Engineer: The target is a DUF4468 domain-containing protein from Bacteroidota.

Target sequence: MSKKFKLFLLFFLLITSSITYAQKREVEKSVKAADVPEEARLWLKDAYEGKSRVKWYFQTDGEKEVYEAKLKWKKKWHSVEFLPSGEILNIEILITIKELPEDVYENMVQYFTANYQRYKIDRIQIQYTGESDDLEDLIDENEVAEQLILQYEVEYFGREKGENKMWEGHFDRLGKMLKKRVIELNSTDILDF

Starting minibinder: MDEFFDSLSDDDLEVFSLFAMVYMQRNGIPQEDLLDFIQTQEFARFKANFARRVLGGDFGDDQ

Structure prediction before any mutation:
């Protein structure tokens, strides 16, 4: 076993042991479509017309309960979340850096370079929140209604004050930071995060 | 022999460890399964993606 591999295992262990108690434990499990609220299933069927491969999940953090549909639509991964009532909450679409509008990307870069000694983007999702009809039109009419709330959820590496961390940041439609948090890594036992 | 780990600086190795942990959490792989996970083809693909995206470019995230 190489010296660097042993060091990797040590870093892995140290990272897990530095987790502090600060967050709720989220639980996500697969569910059958029949166990999903009918309104949610009908909404998804109407908006994603013709789609047959949908995976449903039930999520809870102890306070909020959410049904989530995951599907591939027009070559992109979509995550659609619903309340237990069947009311839609949001649509999240996985995108690449190259799909960001140039000015949004430039604003994100300005933020990252001003706040971190080193950074790298890991994953970007566009989150759309708004009225049920507007979200449906987003999918079946390719229309982004003006009243829809668009945010970019960005998971990224950022070194701050010599410390290497993984972050989740929420940026507005202009690429301006709204809020961020350190991604809490599940420990083997100390914390519910 | 896998020379990947030996090619990383200590700092890049720490960064790799962070990316690996987030990946495992995102994909529901328990941390106690690390030694099993690193022997999988999934991990081999993860290493290749990290090298290309994180080590190989300014913002090298290309899908």
């Amino acid at each position: 076993m190489s010296k660097k591999f042993k060091l990797f295992l040590l870093f892995f262990l140290l990272i897990t042991s530095s987790i502090t108690y600060a967050q709720k434990r989220e639980v996500e499990k697969s569910v059958k479509a029949a166990d999903v609220p009918e309104e949610a299933r009908l909404w998804l069927k109407d908006a994603y017309e013709g789609k047959s491969r949908v995976k449903w999940y039930f999520q809870t953090d102890g306070e909020k309960e959410v049904y989530e549909a995951k599907l591939k639509w027009k070559k992109k991964w979509h995550s659609v979340e619903f309340l237990p009532s069947g009311e839609i909450l949001n649509i999240e679409i996985l995108i690449t850096i190259k799909e960001l509008p140039e000015d949004v990307y430039e604003n994100m870069v300005q933020y990252f370079t001003a706040n971190y000694q080193r950074y790298k983007i890991d994953r970007i999702q566009i989150q759309y929140t708004g009225e049920s009809d507007d979200l449906e039109d987003l999918i079946d009419e390719n229309e982004v209604a003006e009243q829809l709330i668009l945010q970019y959820e960005v998971e990224y590496f950022g070194r701050e004050k010599g410390e290497n961390k993984m972050w989740e940041g929420h940026f507005d439609r202009l690429g301006k930071m709204l809020k961020k948090r350190v991604i809490e890594l599940n420990s083997t036992d100390i914390l519910d995060f | 022999m896998d020379e990947f780990f030996d090619s990383l600086s200590d700092d890049d190795l720490e960064v790799f460890s962070l990316f690996a942990m987030v990946y495992m959490q995102r994909n529901g792989i328990p941390q106690e399964d690390l030694l099993d996970f690193i022997q999988t083809q999934e991990f081999a693909r993860f290493k290749a993606n990290f090298a290309r995206r994180v080590l190989g470019g300014d913002f090298g995230d290309d899908q």

Analyst: All structures and binding outcomes here are computed, not measured.

Engineer: What does M21L/Q25Y/R26Q do to the starting binder?

Analyst: Computed binding goes down, with no reliable pose. All three sit in helix 2. Originally, Met21 touches target Phe12, Ile15, Thr16 and Leu185, Gln25 hydrogen-bonds to the target backbone, and Arg26 forms salt bridges with target Asp122 and Glu155. Neutral glutamine cannot make those bridges, though any replacement could contribute.

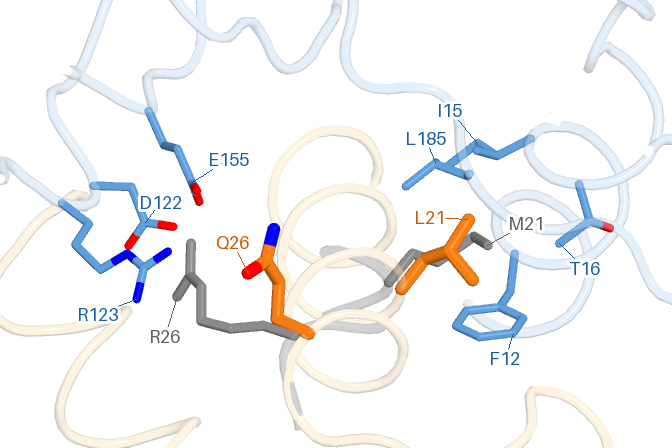
M21L and R26Q on the earlier pose near target Phe12, Asp122 and Glu155, with old side chains gray, new ones orange and target residues blue. In every panel, a dashed line is a polar contact in that particular model; some don't hold up in repeat predictions, and the text doesn't count them.

Engineer: And Q25E alone?

Analyst: The predicted effect is negative, and the pose becomes uncertain. Binder Gln25 rests against target Leu185 and hydrogen-bonds to the backbone of Glu184 and Asn186. Glutamate has a similar shape but lacks the amide's hydrogen-bond donor and adds a negative charge, either of which may matter.

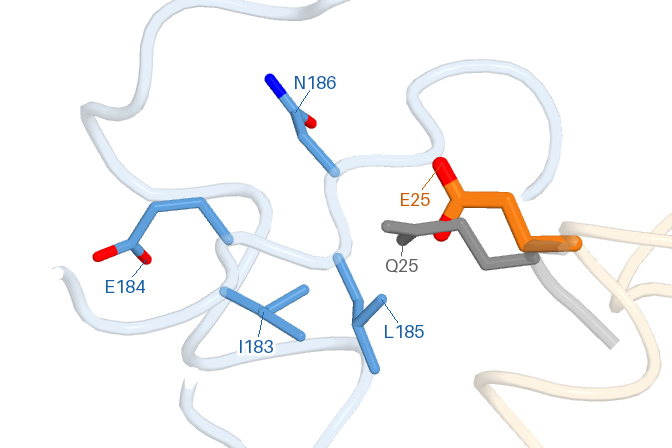
Q25E beside target Glu184, Leu185 and Asn186.

Engineer: How does E14R/F16D fare?

Analyst: It is predicted to be deleterious and yields no dependable placement. Binder Glu14 touches target Phe11 and hydrogen-bonds to Asn164, while binder Phe16 meets target Phe8. The candidate reverses one charge and puts another at an aromatic contact, and their effects cannot be separated.

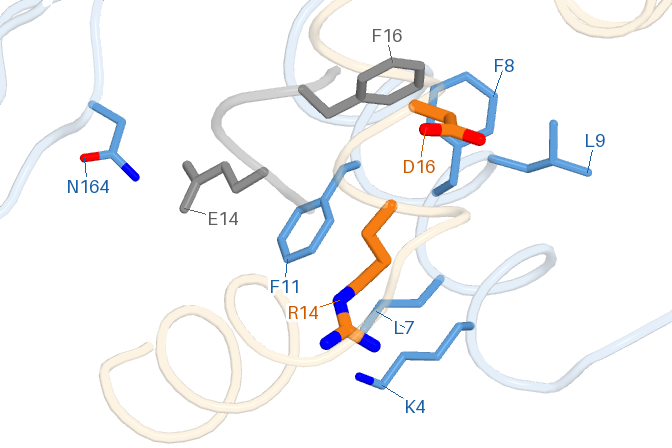
E14R and F16D on the earlier pose near target Phe8, Phe11 and Asn164.

Engineer: What about V15R/V22T?

Analyst: The modelled interaction gets weaker, without a settled pose. Binder Val15 lies against target Phe157, and binder Val22 against target Met166. Bulky, charged arginine may crowd the first contact, or threonine's hydroxyl may suit the second poorly.

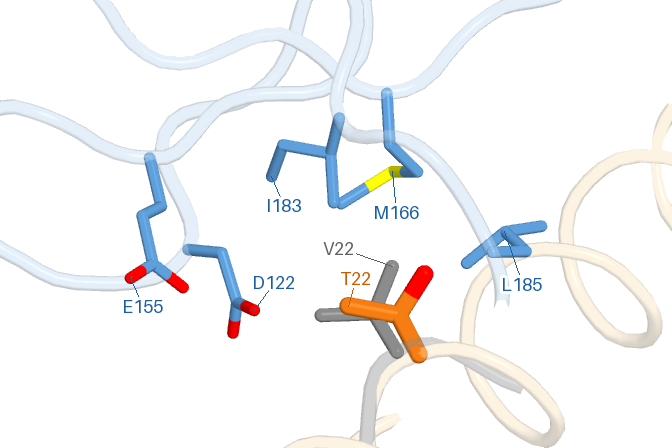
V22T on the earlier pose near target Glu155 and Met166.

Engineer: What happens with D6L/D12N/G57W?

Analyst: Computed binding falls, and the arrangement is unclear. Asp6 in binder helix 1 hydrogen-bonds to target Ser2, which leucine's side chain cannot do. Asparagine removes the charge behind binder Asp12's salt bridge with target Arg118. Binder Gly57 has no steady contact, though tryptophan could constrain its loop.

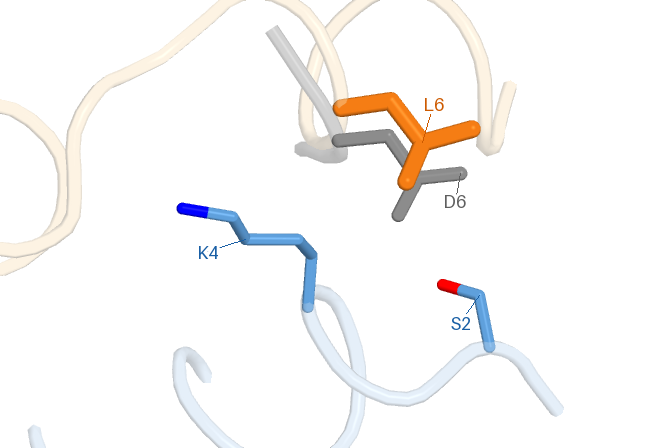
D6L beside target Ser2 and Lys4.

Engineer: Next is E14K/V15K/Q25K.

Analyst: The predicted effect is negative, with no trustworthy pose. Lysines displace the binder's partners for target Asn164, Phe157 and the backbone around Leu185. The added positive charge may also be unwelcome near target Arg118 and Lys120, but that is an inference.

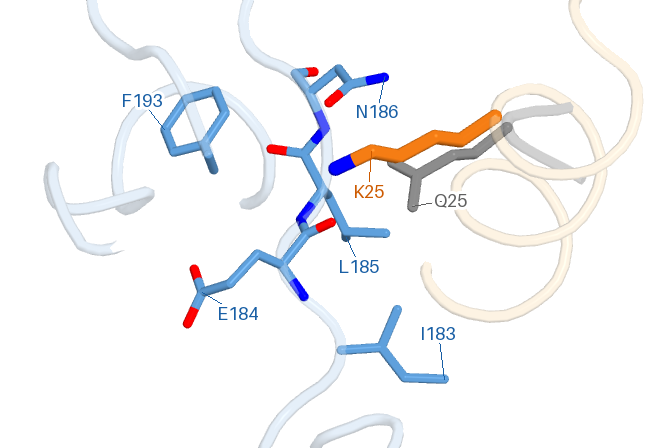
Q25K on the earlier pose near target Glu184, Leu185 and Asn186.

Engineer: And L13I/R26Y/V54K?

Analyst: The modelled interaction weakens, and the binder cannot be placed reliably. Its Leu13 nestles among target Lys4, Leu7, Phe8 and Phe11, where isoleucine's different branching may fit less well. Tyr26 cannot form arginine's salt bridges, and Lys54 puts a like charge where helix 4 touches target Lys120. No single cause is isolated.

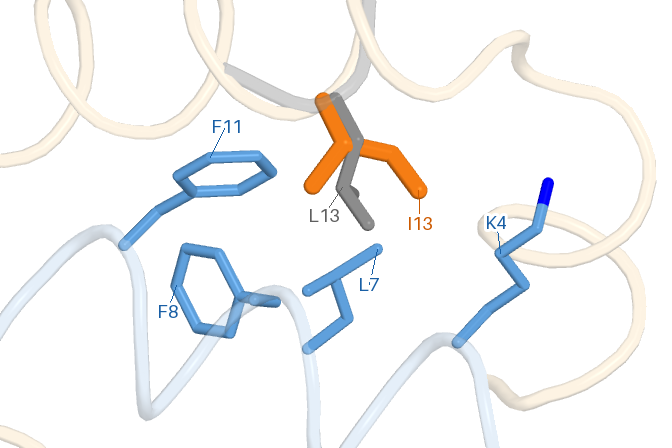
L13I on the earlier pose among target Lys4, Leu7, Phe8 and Phe11.

Engineer: How about F5V/R26Y?

Analyst: That is predicted to be deleterious and leaves the pose unresolved. Binder Phe5 lies against target Lys4, Phe5 and Phe8, and valine offers much less surface. Binder position 26 again loses its charge, so either replacement could be responsible.

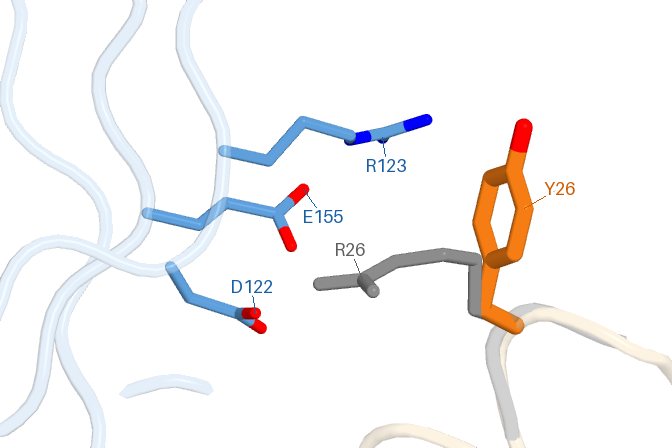
R26Y on the earlier pose near target Asp122, Arg123 and Glu155.

Engineer: What comes of F5E/D12E/E14R?

Analyst: Computed binding goes down, and no clear pose emerges. The binder trades its aromatic contact at position 5 for a charge, lengthens the acid facing target Arg118, and reverses the charge beside target Asn164. The conservative D12E cannot be judged in this company.

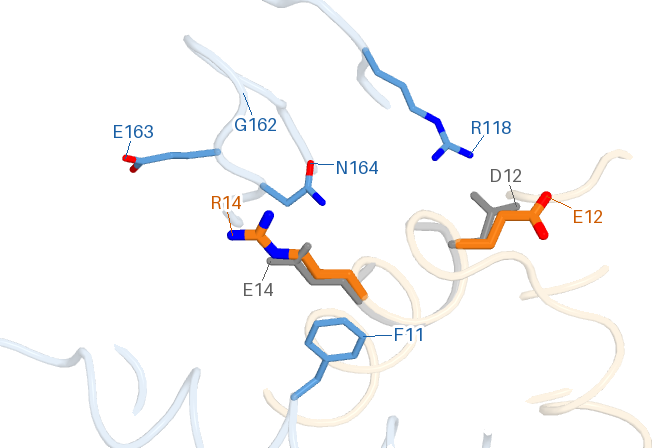
D12E and E14R on the earlier pose near target Phe11, Arg118 and Asn164.

Engineer: What does V22R do?

Analyst: Computed binding goes up sharply. Binder Val22 touches only target Met166. Arginine keeps that contact, reaches target Ile183 and Leu185, and forms a salt bridge with Glu155. Its long aliphatic stem and charged tip seem to suit a hydrophobic patch bordered by an acid. Elsewhere, target Arg118 loses a bridge with binder Asp11 and gains one with Asp62. This candidate becomes the working design.

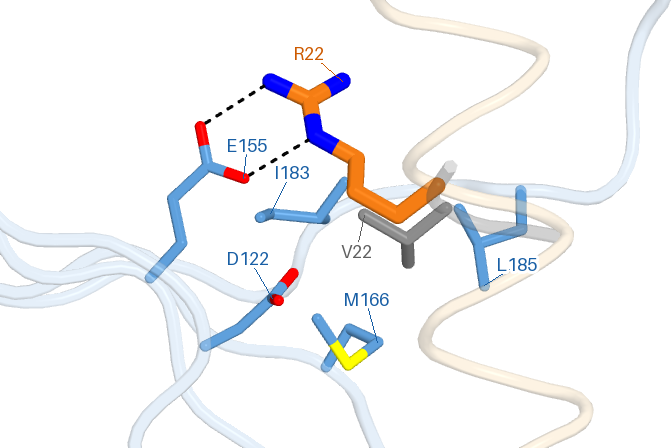
V22R beside target Glu155, Met166, Ile183 and Leu185.

Engineer: On that background, what about R26K?

Analyst: The predicted effect is strongly negative. Binder Arg26 bridges both target Asp122 and Glu155 and lies against Arg123. Lysine keeps only the Glu155 bridge, while remaining near Arg123's like charge. Arginine's broad guanidinium group probably spans the two acids in a way lysine cannot, so the working design keeps it.

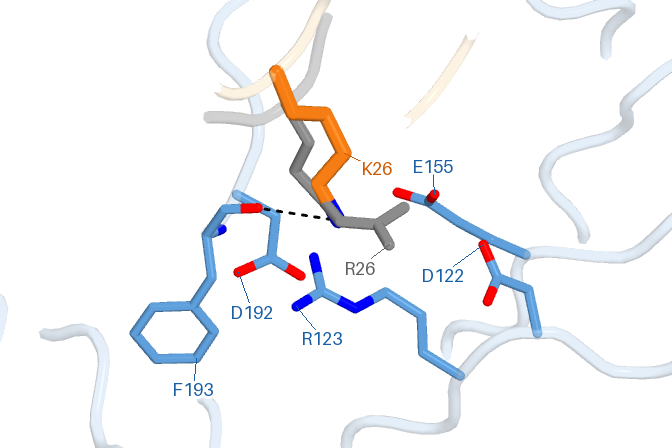
R26K beside target Asp122, Arg123 and Glu155.

Engineer: And D11E/M21V/K47M?

Analyst: The modelled interaction gets stronger, and all three carry forward. Binder Val21 retains methionine's contacts with target Phe12, Ile15, Thr16 and Leu185. Glu11 only grazes target Arg118, giving up aspartate's backbone hydrogen bond there and its bridge to Arg159. Binder position 47, in helix 4, has no steady contact either way. These contacts do not explain the gain, and no replacement can take sole credit.

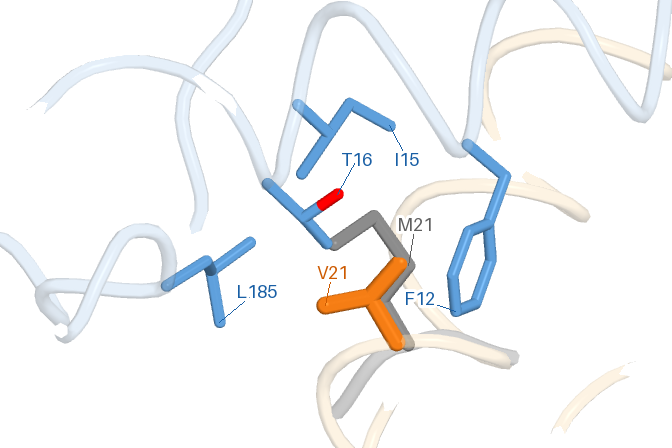
M21V beside target Phe12, Ile15, Thr16 and Leu185.

Engineer: How does L35F/Q41E compare?

Analyst: It is predicted to be beneficial, and both join the working design. In binder helix 3, Leu35 hardly reaches target Leu9, whereas the larger phenylalanine settles against it. Binder position 41 has no steady contact before or after. Fuller hydrophobic contact is a plausible reason, though Q41E may contribute.

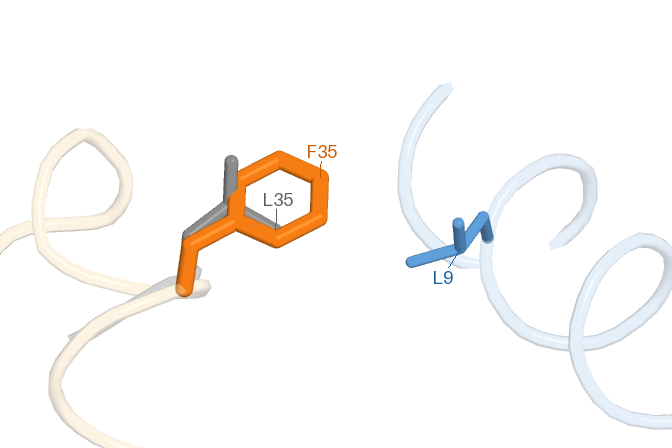
L35F beside target Leu9.

Engineer: What happens with F16V?

Analyst: Computed binding drops steeply. Binder Phe16 rests on target Phe8, but valine makes no steady contact. The pose shifts, and binder Phe5 also loses touch with target Lys4 and Phe8. The ring at position 16 seems to help seat this part of the interface, and it stays.

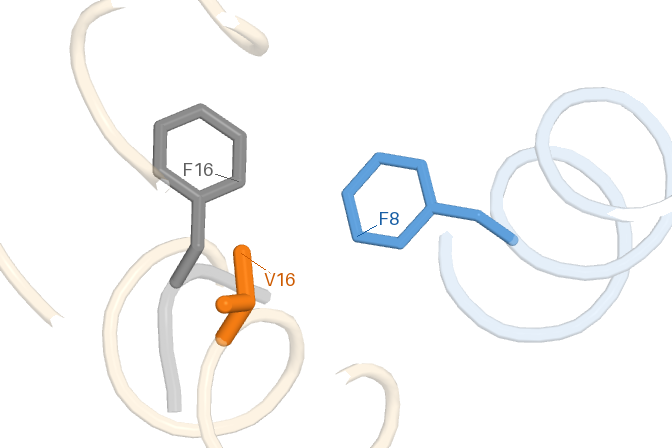
F16V beside target Phe8.

Engineer: And D2Q/S17Y?

Analyst: The predicted effect is negative, so neither is kept. Binder Asp2 touches target Ser2, while glutamine bonds to its backbone and touches target Met1. Tyr17 adds target Ile15 to serine's contacts with Phe8 and Phe11. However, binder Leu13, Glu14 and Leu18 lose their contacts with target Phe8, Phe11 and Ile15, respectively. The large ring may displace its neighbours, though its effect is not isolated.

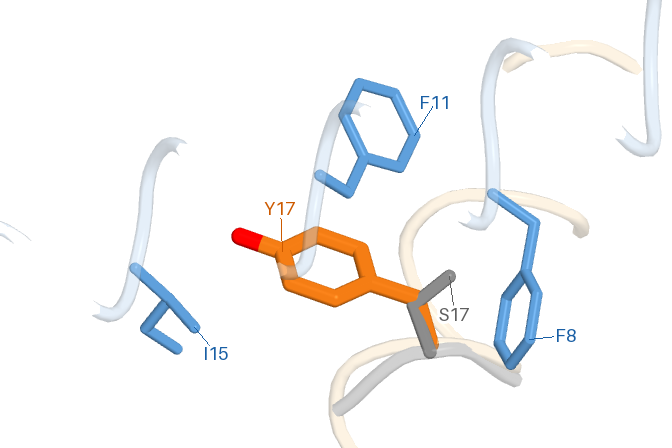
S17Y beside target Phe8, Phe11 and Ile15.

Engineer: What about E11R/E14A?

Analyst: The modelled interaction gets much weaker, with no credible pose. In the current working design, Glu11 forms a salt bridge with target Arg118, so arginine would turn attraction into repulsion. Ala14 cannot make glutamate's side-chain hydrogen bond to target Asn164. Both may contribute.

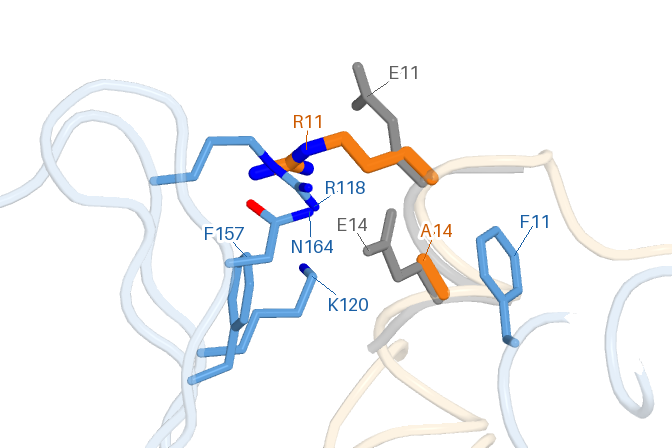
E11R and E14A on the earlier pose near target Phe11, Arg118 and Asn164.

Engineer: And L18I?

Analyst: It is predicted to be highly deleterious and is not kept. Leucine and isoleucine both touch target Ile15, Phe157 and Met166, so those contacts do not explain it. Isoleucine branches closer to the backbone and may sit less comfortably in the helix. Farther away, binder Arg53 loses its hydrogen bond to the backbone of target Ile121.

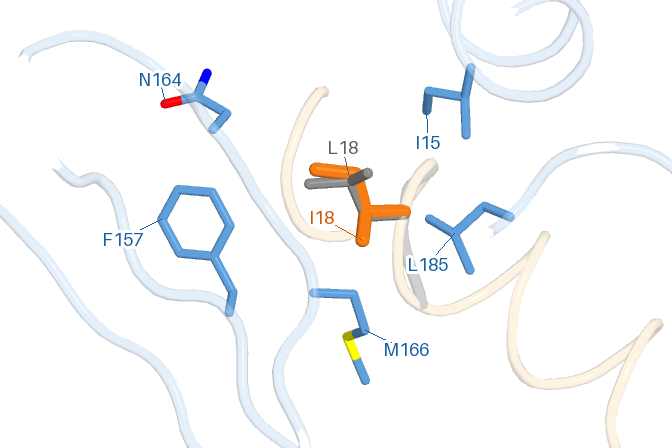
L18I beside target Ile15, Phe157 and Met166.

Engineer: Which design is best overall?

Analyst: The one carrying D11E/M21V/V22R/L35F/Q41E/K47M. Its predicted binding is far stronger than the starting design's, and its interface is modelled with confidence.

Final sequence: MDEFFDSLSDEDLEVFSLFAVRYMQRNGIPQEDLFDFIQTEEFARFMANFARRVLGGDFGDDQ

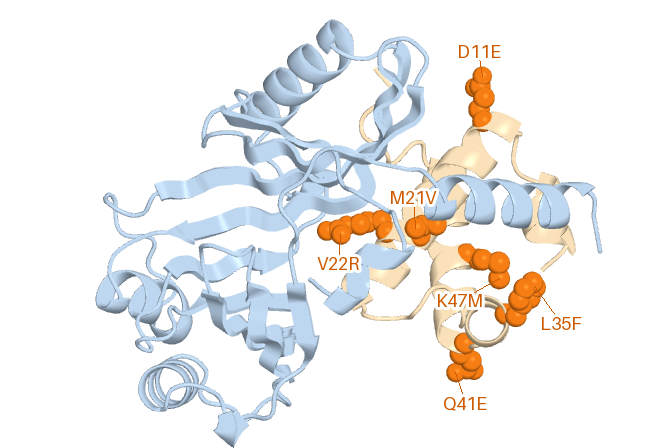
The whole final complex, with the target pale blue, the binder pale orange and the side chains that differ from the start as orange spheres.

Engineer: What does this target want from a binder?

Analyst: The predictions favor an interface carried mainly by binder helix 2. Its Leu13, Phe16 and Val21 cover the target's hydrophobic helix from Leu7 to Thr16, helped by binder Phe5 and Phe35. Binder Val15, Leu18 and Phe19 meet the strand surface around target Phe157 and Met166.

They also favor arginines at binder positions 22 and 26, facing target Glu155 and the Asp122–Glu155 pair, and a neutral amide at 25 for the target backbone. Acids at binder positions 10 to 12 complement target Lys4, Arg118 and Lys120, while binder Glu14 bonds to target Asn164.

The clearest things to avoid are valine at binder position 16, isoleucine at 18, glutamate at 25 and lysine at 26, each predicted to weaken binding on its own. Positive charges at 11, 14 or 15 and a bulky ring at 17 also look unfavorable, though that evidence comes only from combined replacements.